# An antibody Fv against a Syntrophaceae carrier domain

The binder covers the C-terminal helix of a carrier domain-containing protein from Syntrophaceae, along with the polar tail that follows it and small nonpolar patches on either side. Every structure and every effect on binding described here is a computational prediction, and none has been measured.

Target sequence: MNETILTTIKGGIMDLFPDVGKIPITPQMRLGDIPDYDSMAAVNLQVFLEERFPLKVSLDMLTEDMTLGELIEYIGRYVKNN

Starting Fv: VH: QVQLVQSGAEVKKPGSSVKVSCKASGGTLKKSTVSWVRQAPGQGLEWMGWIMIRYDATNYAQKFQGRVIITADESSNTAYMELNSLKSEDTAVYYCAKEISLINNPDSYSFVFLLDIWGQGTMVTVSS VL: DIVLTQTPLSLPVSLGDQASISCRSSQSLVDSDGNTYLHWYLQKPGQSPKLLIYKASNRFSGVPDRFSGSGSGTDFTLKISRVEAEDLGVYFCSQDFQNPPETFGAGTKLELK

The two are predicted to dock like this:
């Protein structure tokens, strides 16, 4: 059974950022809402995404103001029903 | 409402290149995906590729891979499509179109992607 | 690639007629959750295409209710309950079930007898 993009990213965020468990992980969450989100956090997120999805994700994209919903939409344009 | 105005018609020789512009007014393209679609005379529509302007991310139909380059300039609110090594079969009207995304299933946060605003089209004629 | 086959290719009508246009897909355009990825565009003479129907049956903003879409799986239909002069043109179905690539049907020309 294929995991949804949302479910995959939620799991990855909880694994990468255990302190995020204090806030809801919803499509409206900004990456900057992750506690201590910095350039290293962005690199760790990039690696996770590129391991799980057949696409490239630039660090310039993973800004503090990006929402989880925007990230899911981006991924969906590359991997939709493939 | 965003409006898309494309550059004028072009007549080209085989082997040359064409670059078509698509300028938006009434709103920004920065958060948009722009697709390029062509229509040969008397034929249907053929998707060529898209650009997600905010991320400078592109994807091309396999048929055009290696010949098409889609770019954008955020400061001028303009997208571009360049098609190289032109052949007579490339004679067509070339359209830019802005996507809209709609949530298909809120539980999985999946989307449909639709082409809601189209430019007026640019006729490119490739002839000797 | 997903192939969309439209029938008929040309549909002559009189104003006021009902019109029916078919689109058949080479594979299902409905996912496991029941979501449909089939859309319709209208290209009036000398104009660019305009979105008409999305997700098989949803009218886009500003589209008159004489247009209706139906179907599921591989077989889809667009109906016009009473054809008006402004409805003449070429109708294309399209899919974004797999993206990339989006694909289009060859079109159905709705024209006066």
């Amino acid at each position: 059974m294929n995991e949804t993009i949302l479910t995959t990213i939620k799991g990855g965020i909880m694994d990468l950022f255990p302190d995020v468990g204090k806030i809801p992980i919803t499509p409206q969450m900004r990456l900057g809402d992750i506690p201590d989100y910095d350039s290293m956090a962005a690199v760790n997120l990039q690696v996770f995404l590129e391991e799980r999805f057949p696409l490239k994700v630039s660090l310039d994209m993973l800004t503090e103001d990006m929402t989880l919903g925007e990230l899911i939409e981006y991924i969906g344009r590359y991997v939709k029903n493939n | 409402q965003v409006q898309l105005v494309q550059s004028g018609a072009e007549v080209k020789k085989p082997g040359s290149s064409v670059k078509v512009s698509c300028k938006a007014s009434g709103g920004t393209l920065k958060k948009s995906t722009v697709s390029w679609v062509r229509q040969a005379p008397g034929q249907g529509l053929e998707w060529m590729g898209w650009i997600m302007i905010r991320y400078d991310a592109t994807n091309y139909a396999q048929k055009f891979q290696g010949r098409v380059i889609i770019t954008a300039d955020e400061s001028s609110n303009t997208a571009y499509m360049e098609l190289n090594s032109l052949k007579s079969e490339d004679t067509a009207v070339y359209y830019c179109a802005k996507e809209i995304s709609l949530i298909n299933n809120p539980d999985s946060y999946s989307f449909v992607f639709l082409l809601d605003i189209w430019g007026q089209g640019t006729m490119v004629t490739v002839s000797s | 690639d997903i192939v969309l086959t439209q029938t008929p290719l040309s549909l002559p009508v009189s104003l006021g007629d009902q019109a029916s246009i078919s689109c058949r897909s080479s594979q299902s355009l409905v996912d496991s959750d029941g979501n449909t990825y089939l859309h319709w565009y209208l290209q009036k003479p000398g104009q660019s295409p305009k979105l008409l129907i999305y997700k098989a049956s949803n009218r886009f903003s500003g589209v008159p209710d004489r247009f209706s879409g139906s179907g599921s799986g591989t077989d889809f239909t667009l109906k016009i309950s009473r054809v008006e002069a402004e409805d003449l043109g070429v109708y294309f179905c399209s899919q974004d079930f797999q993206n990339p690539p989006e694909t289009f049907g060859a079109g159905t020309k709705l024209e006066l007898k």

Numbering runs sequentially along each chain rather than following an antibody scheme. Binder residues are labelled heavy-chain or light-chain, and unlabelled residues belong to the target. Each variant is made from, and compared with, the best design so far.

## Along the C-terminal helix

The first variant, heavy-chain F113S with light-chain Y37R, is predicted to diminish binding sharply. In the starting design, heavy-chain Phe113 in CDR-H3 lies across Glu73, Gly76, Arg77 and Lys80, and light-chain Tyr37 in CDR-L1 rests against Lys80. The variant cannot be placed reliably. Losing the ring that covers the helix and putting a positive charge beside a lysine are both plausible causes.

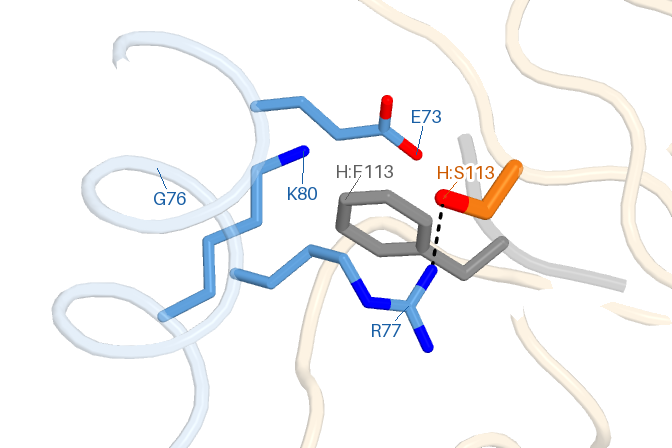
Heavy-chain F113S near Glu73, Gly76, Arg77 and Lys80, with the old side chain in gray, the new one in orange and target residues in blue. Each close-up shows one of several predicted models, with close polar atoms joined by dashes; the discussion ignores those that don't recur across predictions.

Heavy-chain T58I with light-chain P100Q ranks lower. Heavy-chain Thr58 in CDR-H2 only grazes Tyr78, while light-chain Pro100 in CDR-L3 sits against it. The new pose is uncertain, but glutamine may be a poor substitute for proline's rigid, nonpolar ring.

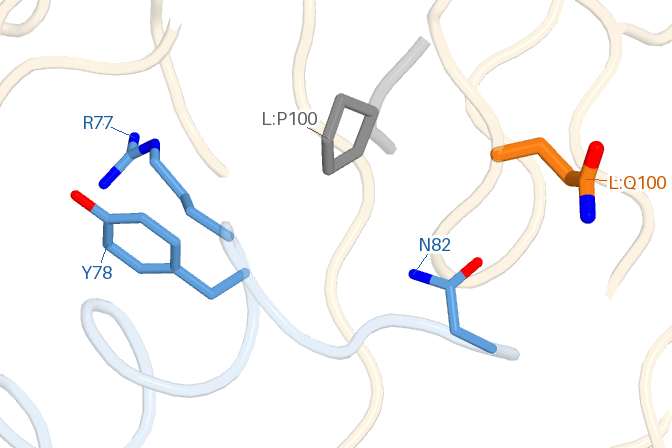
Light-chain P100Q laid onto the earlier pose, with Arg77, Tyr78 and Asn82.

## The methionine patch and the Pro27 edge

Heavy-chain Y55H, on its own, is expected to reduce affinity greatly. The tyrosine, in CDR-H2, nestles against Met61, Met66 and Tyr74. No dependable pose emerges with histidine, whose smaller, more polar ring may cover this patch too poorly in the starting design.

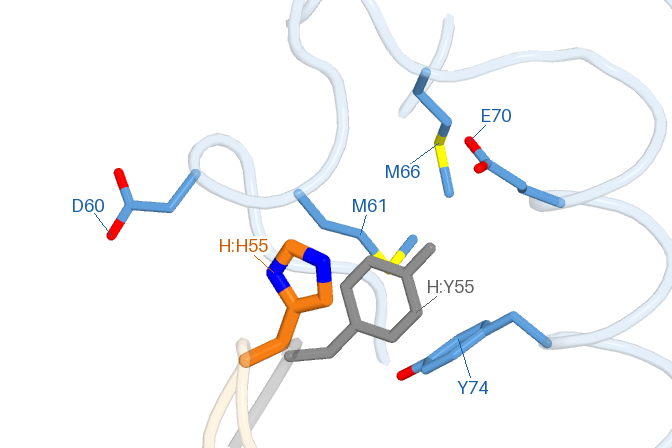
Heavy-chain Y55H laid onto the earlier pose, with Asp60, Met61, Met66, Glu70 and Tyr74.

Combining heavy-chain M52F and F113V is expected to hurt badly. The flexible methionine in CDR-H2 fits against Tyr74 and Arg77, where a rigid ring might crowd the helix, and valine has less reach than heavy-chain Phe113. With the pose unresolved, neither explanation can be checked.

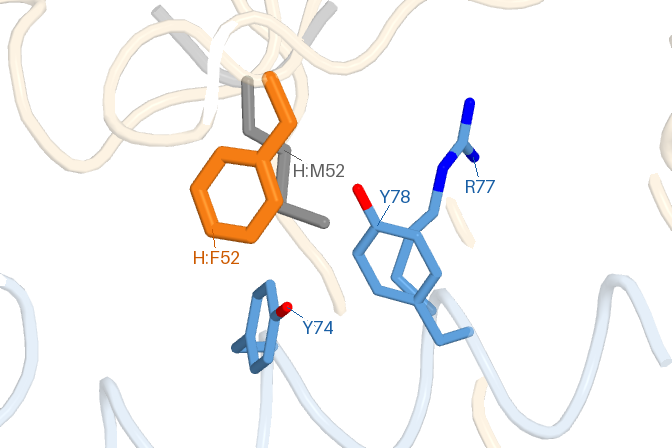
Heavy-chain M52F with Tyr74, Arg77 and Tyr78.

The variant carrying heavy-chain Y55D and light-chain P100V ranks far lower. It alters the contacts with both the methionine patch and Tyr78, and its placement is unreliable. Aspartate seems ill suited to a nonpolar patch with Glu70 nearby, although the valine may contribute.

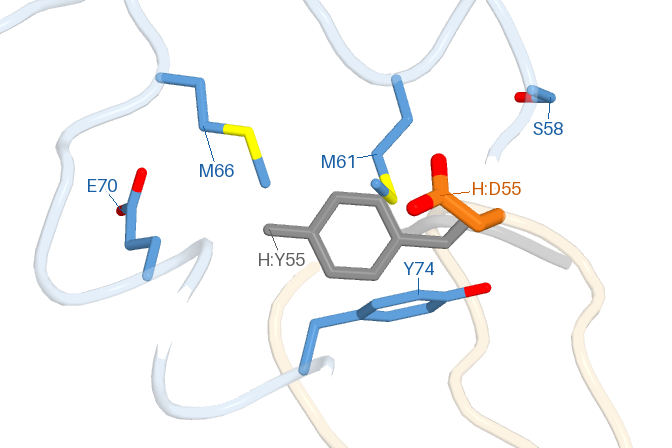
Heavy-chain Y55D laid onto the earlier pose, with Ser58, Met61, Met66, Glu70 and Tyr74.

Heavy-chain Y109R with light-chain D96N is predicted to diminish binding severely. Heavy-chain Tyr109 in CDR-H3 covers Pro27, Gly69 and Ile72, and light-chain Asp96 in CDR-L3 holds Lys80 through a salt bridge and a backbone hydrogen bond. The swaps bring charge to a nonpolar site and remove it from an ion pair. Either could explain why no trustworthy pose results.

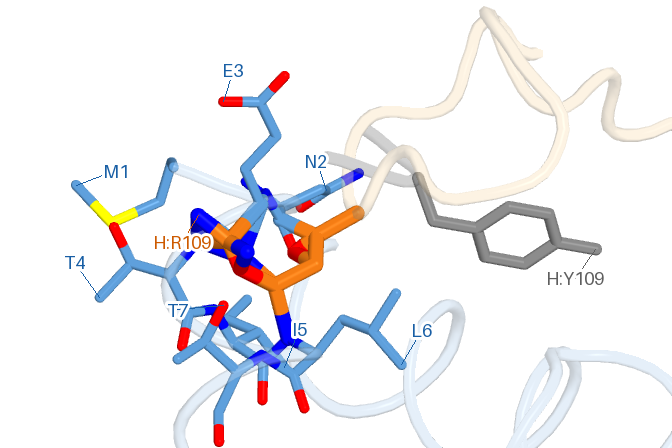
Heavy-chain Y109R with the target's N-terminal residues, Met1 to Thr7.

## Around Arg77, Tyr78 and Lys80

The single swap light-chain N99S is expected to enhance affinity. The asparagine, in CDR-L3, leans on Lys80, whereas serine only brushes the stretch from Gly76 to Lys80. The gains appear elsewhere, as heavy-chain Thr58 forms a backbone hydrogen bond with Tyr78 and heavy-chain Asn59 settles against that residue. The swap may let the helix end seat more closely. This variant becomes the best design so far.

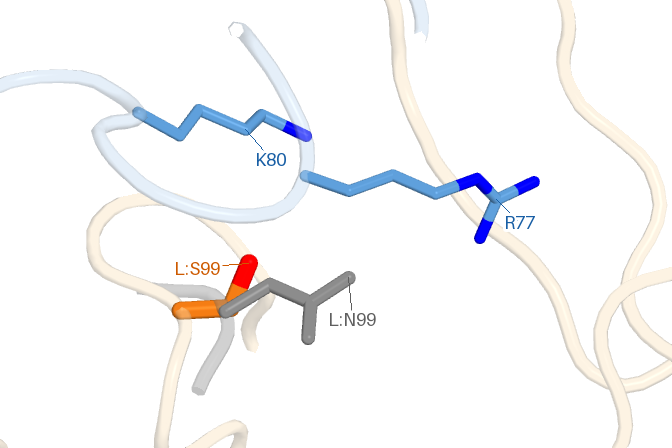
Light-chain N99S with Arg77 and Lys80.

Heavy-chain T58I with light-chain S99T is expected to hurt. The isoleucine keeps the backbone hydrogen bond to Tyr78, and the threonine skims the same stretch as serine, plus Asn82. These contacts do not explain the loss. T58I has now appeared in two lower-ranking variants, but never alone.

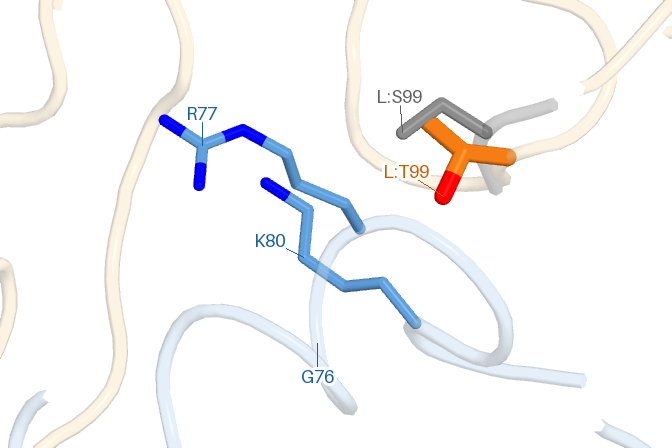
Light-chain S99T with Gly76, Arg77 and Lys80.

Pairing heavy-chain T33D with light-chain D96E ranks far lower. The aspartate, in CDR-H1, replaces threonine's hydrogen bond to Arg77 with a salt bridge. The glutamate keeps the salt bridge to Lys80 but not the backbone hydrogen bond. Heavy-chain Met52 also loses Tyr78, and heavy-chain Phe113 loses Gly76. The charges are well matched, so a poorer overall fit may be responsible.

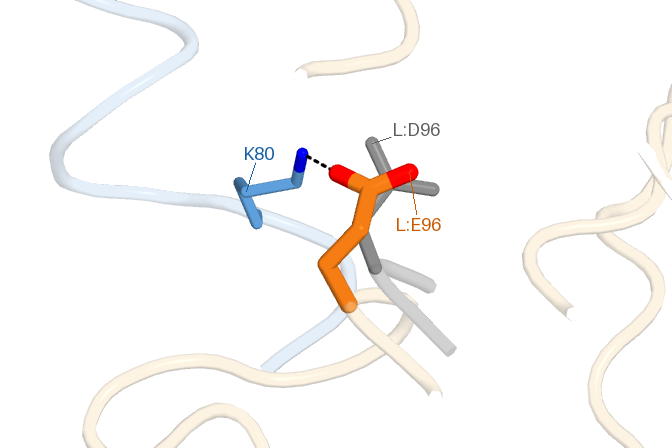
Light-chain D96E, made alongside heavy-chain T33D, with Lys80.

Heavy-chain N59D with light-chain D96E is predicted to boost binding. The aspartate, in CDR-H2, stays against Tyr78 and adds a hydrogen bond to it, as suits a carboxylate near a phenol. Here the glutamate retains both the salt bridge and the backbone hydrogen bond with Lys80. Light-chain Ser32 gains hydrogen bonds to the Asn81 backbone and contact with Asn82.

In exchange, heavy-chain Thr58 and Phe111 lose their backbone hydrogen bonds, and heavy-chain Phe113 leaves Lys80. Both swaps are carried forward, though neither can be credited alone. D96E evidently is not harmful in every combination.

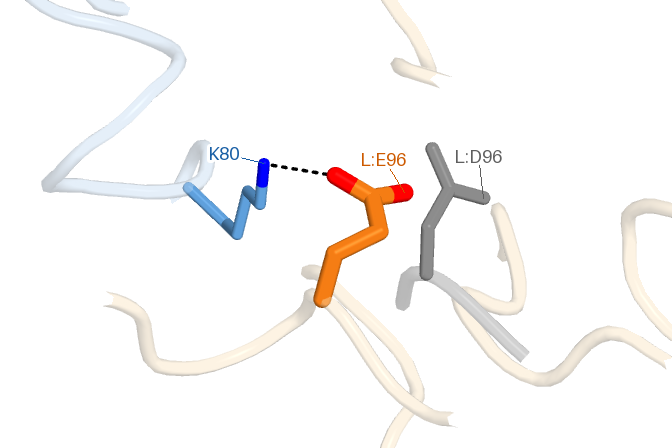
Light-chain D96E, made alongside heavy-chain N59D, with Lys80.

## The helix face and its flanks

Heavy-chain D59N with heavy-chain F113Y is expected to reduce affinity. The restored asparagine hardly reaches Tyr78. The tyrosine hydrogen-bonds to Glu73 but no longer covers Gly76. Several earlier backbone hydrogen bonds return, while heavy-chain Thr33 loses its bond to Arg77, heavy-chain Ser101 its bond to Glu73, and light-chain Ser32 its backbone pairing with Asn81. The new hydroxyl may merely displace an existing partner of Glu73.

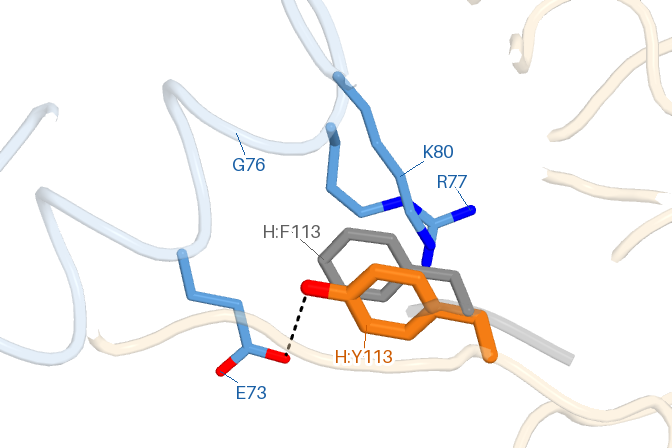
Heavy-chain F113Y with Glu73, Gly76, Arg77 and Lys80.

A large drop in binding is predicted for heavy-chain F113L with light-chain Y37H. Leucine touches Arg77 and Lys80 but gives up Glu73 and Gly76, and histidine makes only glancing contact with Lys80 and Asn81. The pose shifts, bringing some new contacts but breaking the hydrogen bonds from heavy-chain Asp59 to Tyr78 and from light-chain Ser32 to Asn81. Phenylalanine's flat ring may be the best match for the opening that Gly76 leaves on the helix.

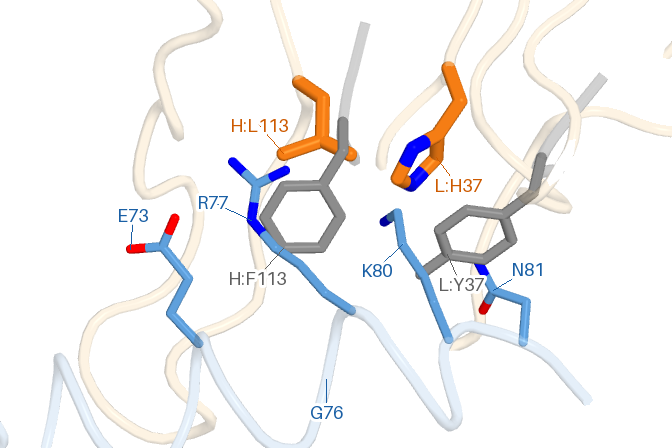
Heavy-chain F113L and light-chain Y37H with Glu73, Gly76, Arg77, Lys80 and Asn81.

Heavy-chain Y109W with light-chain D31N also ranks far lower. Tryptophan covers Pro27, Gly69 and Ile72 just as tyrosine does, and the asparagine, in CDR-L1, makes closer contact with Lys80 than the aspartate. However, light-chain Ser32 loses its backbone pairing with Asn81 and its contact with Asn82, and light-chain Glu96 loses its backbone hydrogen bond to Lys80. The cost may lie in a looser hold on the tail, whichever swap causes it.

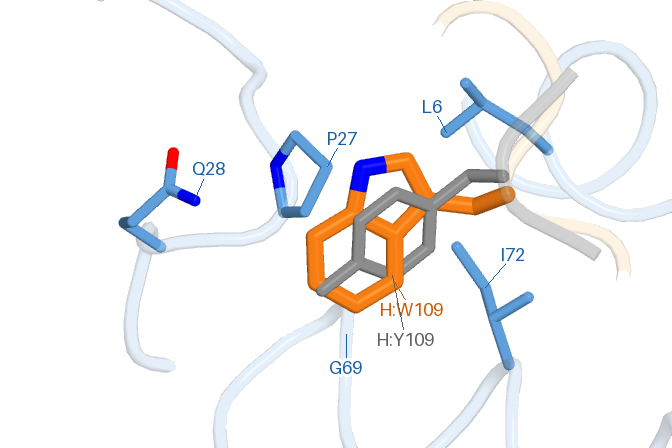
Heavy-chain Y109W with Leu6, Pro27, Gln28, Gly69 and Ile72.

Heavy-chain R54K with heavy-chain Y55H leaves predicted binding about the same, and the pair is not kept. Lysine preserves the CDR-H2 salt bridge to Glu70, while histidine retains Met61 but not Met66 or Tyr74. Since Y55H is so costly in the starting design, its effect appears to depend on context. The swaps adopted since then, or the neighbouring lysine, may compensate.

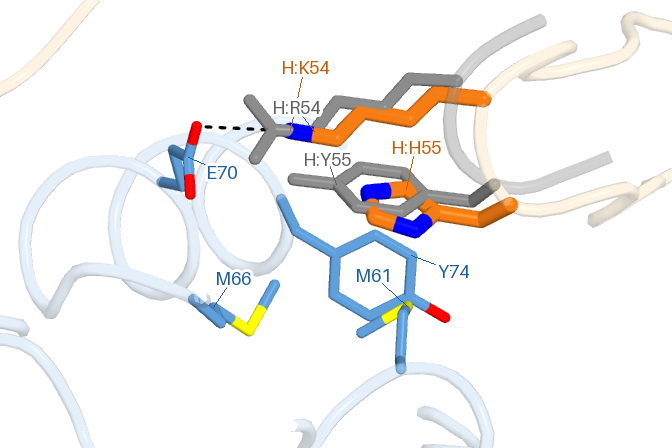
Heavy-chain R54K and Y55H with Met61, Met66, Glu70 and Tyr74.

## Arg77 and the nonpolar margins

Heavy-chain T33D with light-chain S99R is expected to help. The aspartate lies against Arg77 and again turns a hydrogen bond into a salt bridge. In the best design so far, light-chain Ser99 hydrogen-bonds to the Arg77 backbone, and arginine preserves that bond. The added ion pair is a plausible source of the gain, but T33D also features in a much lower-ranking variant, so any benefit probably depends on its surroundings. Both swaps are carried forward.

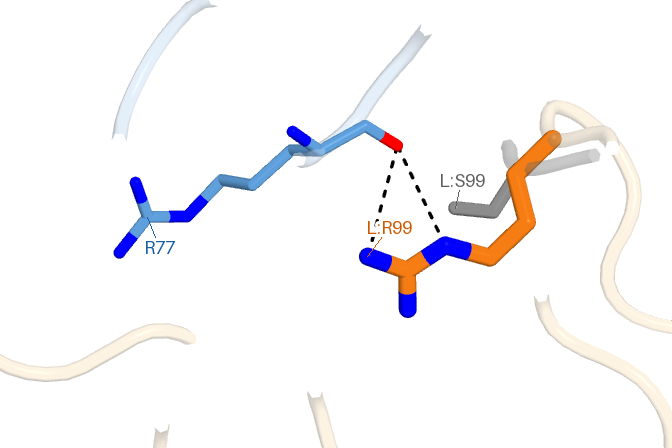
Light-chain S99R with Arg77.

Heavy-chain Y55F with heavy-chain Y109Q is predicted to diminish binding substantially. Phenylalanine maintains the contacts with Met61, Met66 and Tyr74. Glutamine still reaches Pro27 and Ile72 but uncovers Gly69. Replacing a ring with a flexible polar chain is the likelier cause, though the missing hydroxyl at heavy-chain position 55 could also matter.

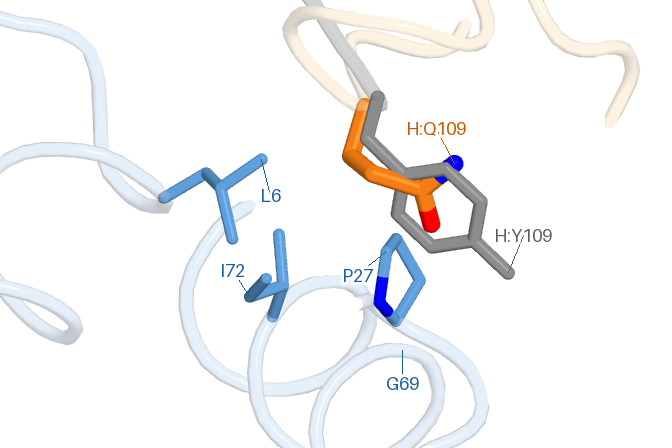
Heavy-chain Y109Q with Leu6, Pro27, Gly69 and Ile72.

On its own, light-chain R99V ranks lower. The hydrogen bond to the Arg77 backbone disappears, and valine only just touches Arg77 and Tyr78. Serine and arginine, despite their different sizes, can both make that bond, which suggests that a suitably placed donor matters more than bulk.

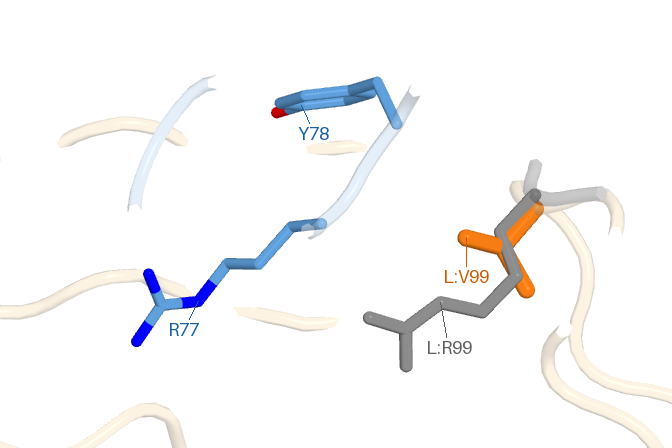
Light-chain R99V with Arg77 and Tyr78.

## The assembled interface

The best design overall carries heavy-chain T33D and N59D and light-chain D96E and N99R, the last reached by way of serine. It ranks far higher than the starting design, and its interface is predicted with confidence.

Final Fv: VH: QVQLVQSGAEVKKPGSSVKVSCKASGGTLKKSDVSWVRQAPGQGLEWMGWIMIRYDATDYAQKFQGRVIITADESSNTAYMELNSLKSEDTAVYYCAKEISLINNPDSYSFVFLLDIWGQGTMVTVSS VL: DIVLTQTPLSLPVSLGDQASISCRSSQSLVDSDGNTYLHWYLQKPGQSPKLLIYKASNRFSGVPDRFSGSGSGTDFTLKISRVEAEDLGVYFCSQEFQRPPETFGAGTKLELK

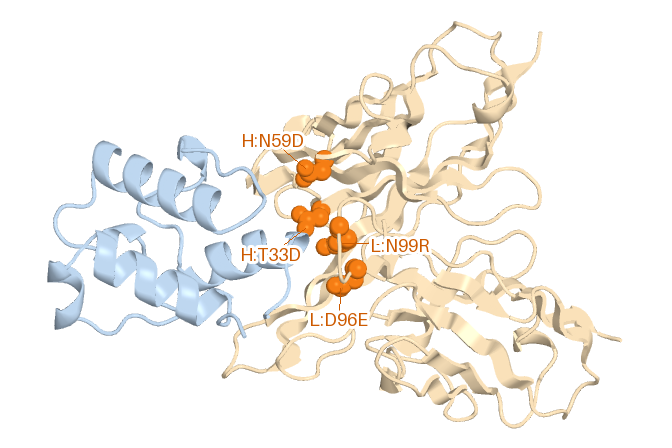
The whole final complex, with the target in pale blue, the binder in pale orange and side chains that differ from the start as orange spheres.

## What the target wants from a binder

The predictions favor acidic partners for the basic end of the helix. Heavy-chain Asp33 and Glu99 pair with Arg77, and light-chain Glu96 pairs with Lys80. Heavy-chain Asp59 hydrogen-bonds to Tyr78, and a donor at light-chain position 99 meets the Arg77 backbone. At the acidic end, arginine or lysine at heavy-chain position 54 pairs with Glu70, and heavy-chain Ser101 bonds to Glu73.

They also favor keeping the aromatic contacts: heavy-chain Phe113 over Gly76, heavy-chain Tyr109 over Pro27, Gly69 and Ile72, and light-chain Tyr37 beside Lys80. Every variant replacing one of these ranks lower, although each includes a second swap. Heavy-chain Trp50 and Met52 and light-chain Pro100 supply nonpolar contact around Tyr78. Tyrosine is the safest choice at heavy-chain position 55, where histidine is tolerated only in one setting.

The changes to avoid, by these predictions, are trading those rings for small or charged side chains, putting valine at light-chain position 99, and loosening the CDR-L1 hold on Asn81 and Asn82. Even a well-matched charge needs assessing in context, since heavy-chain T33D and light-chain D96E each appear in both higher- and lower-ranking variants.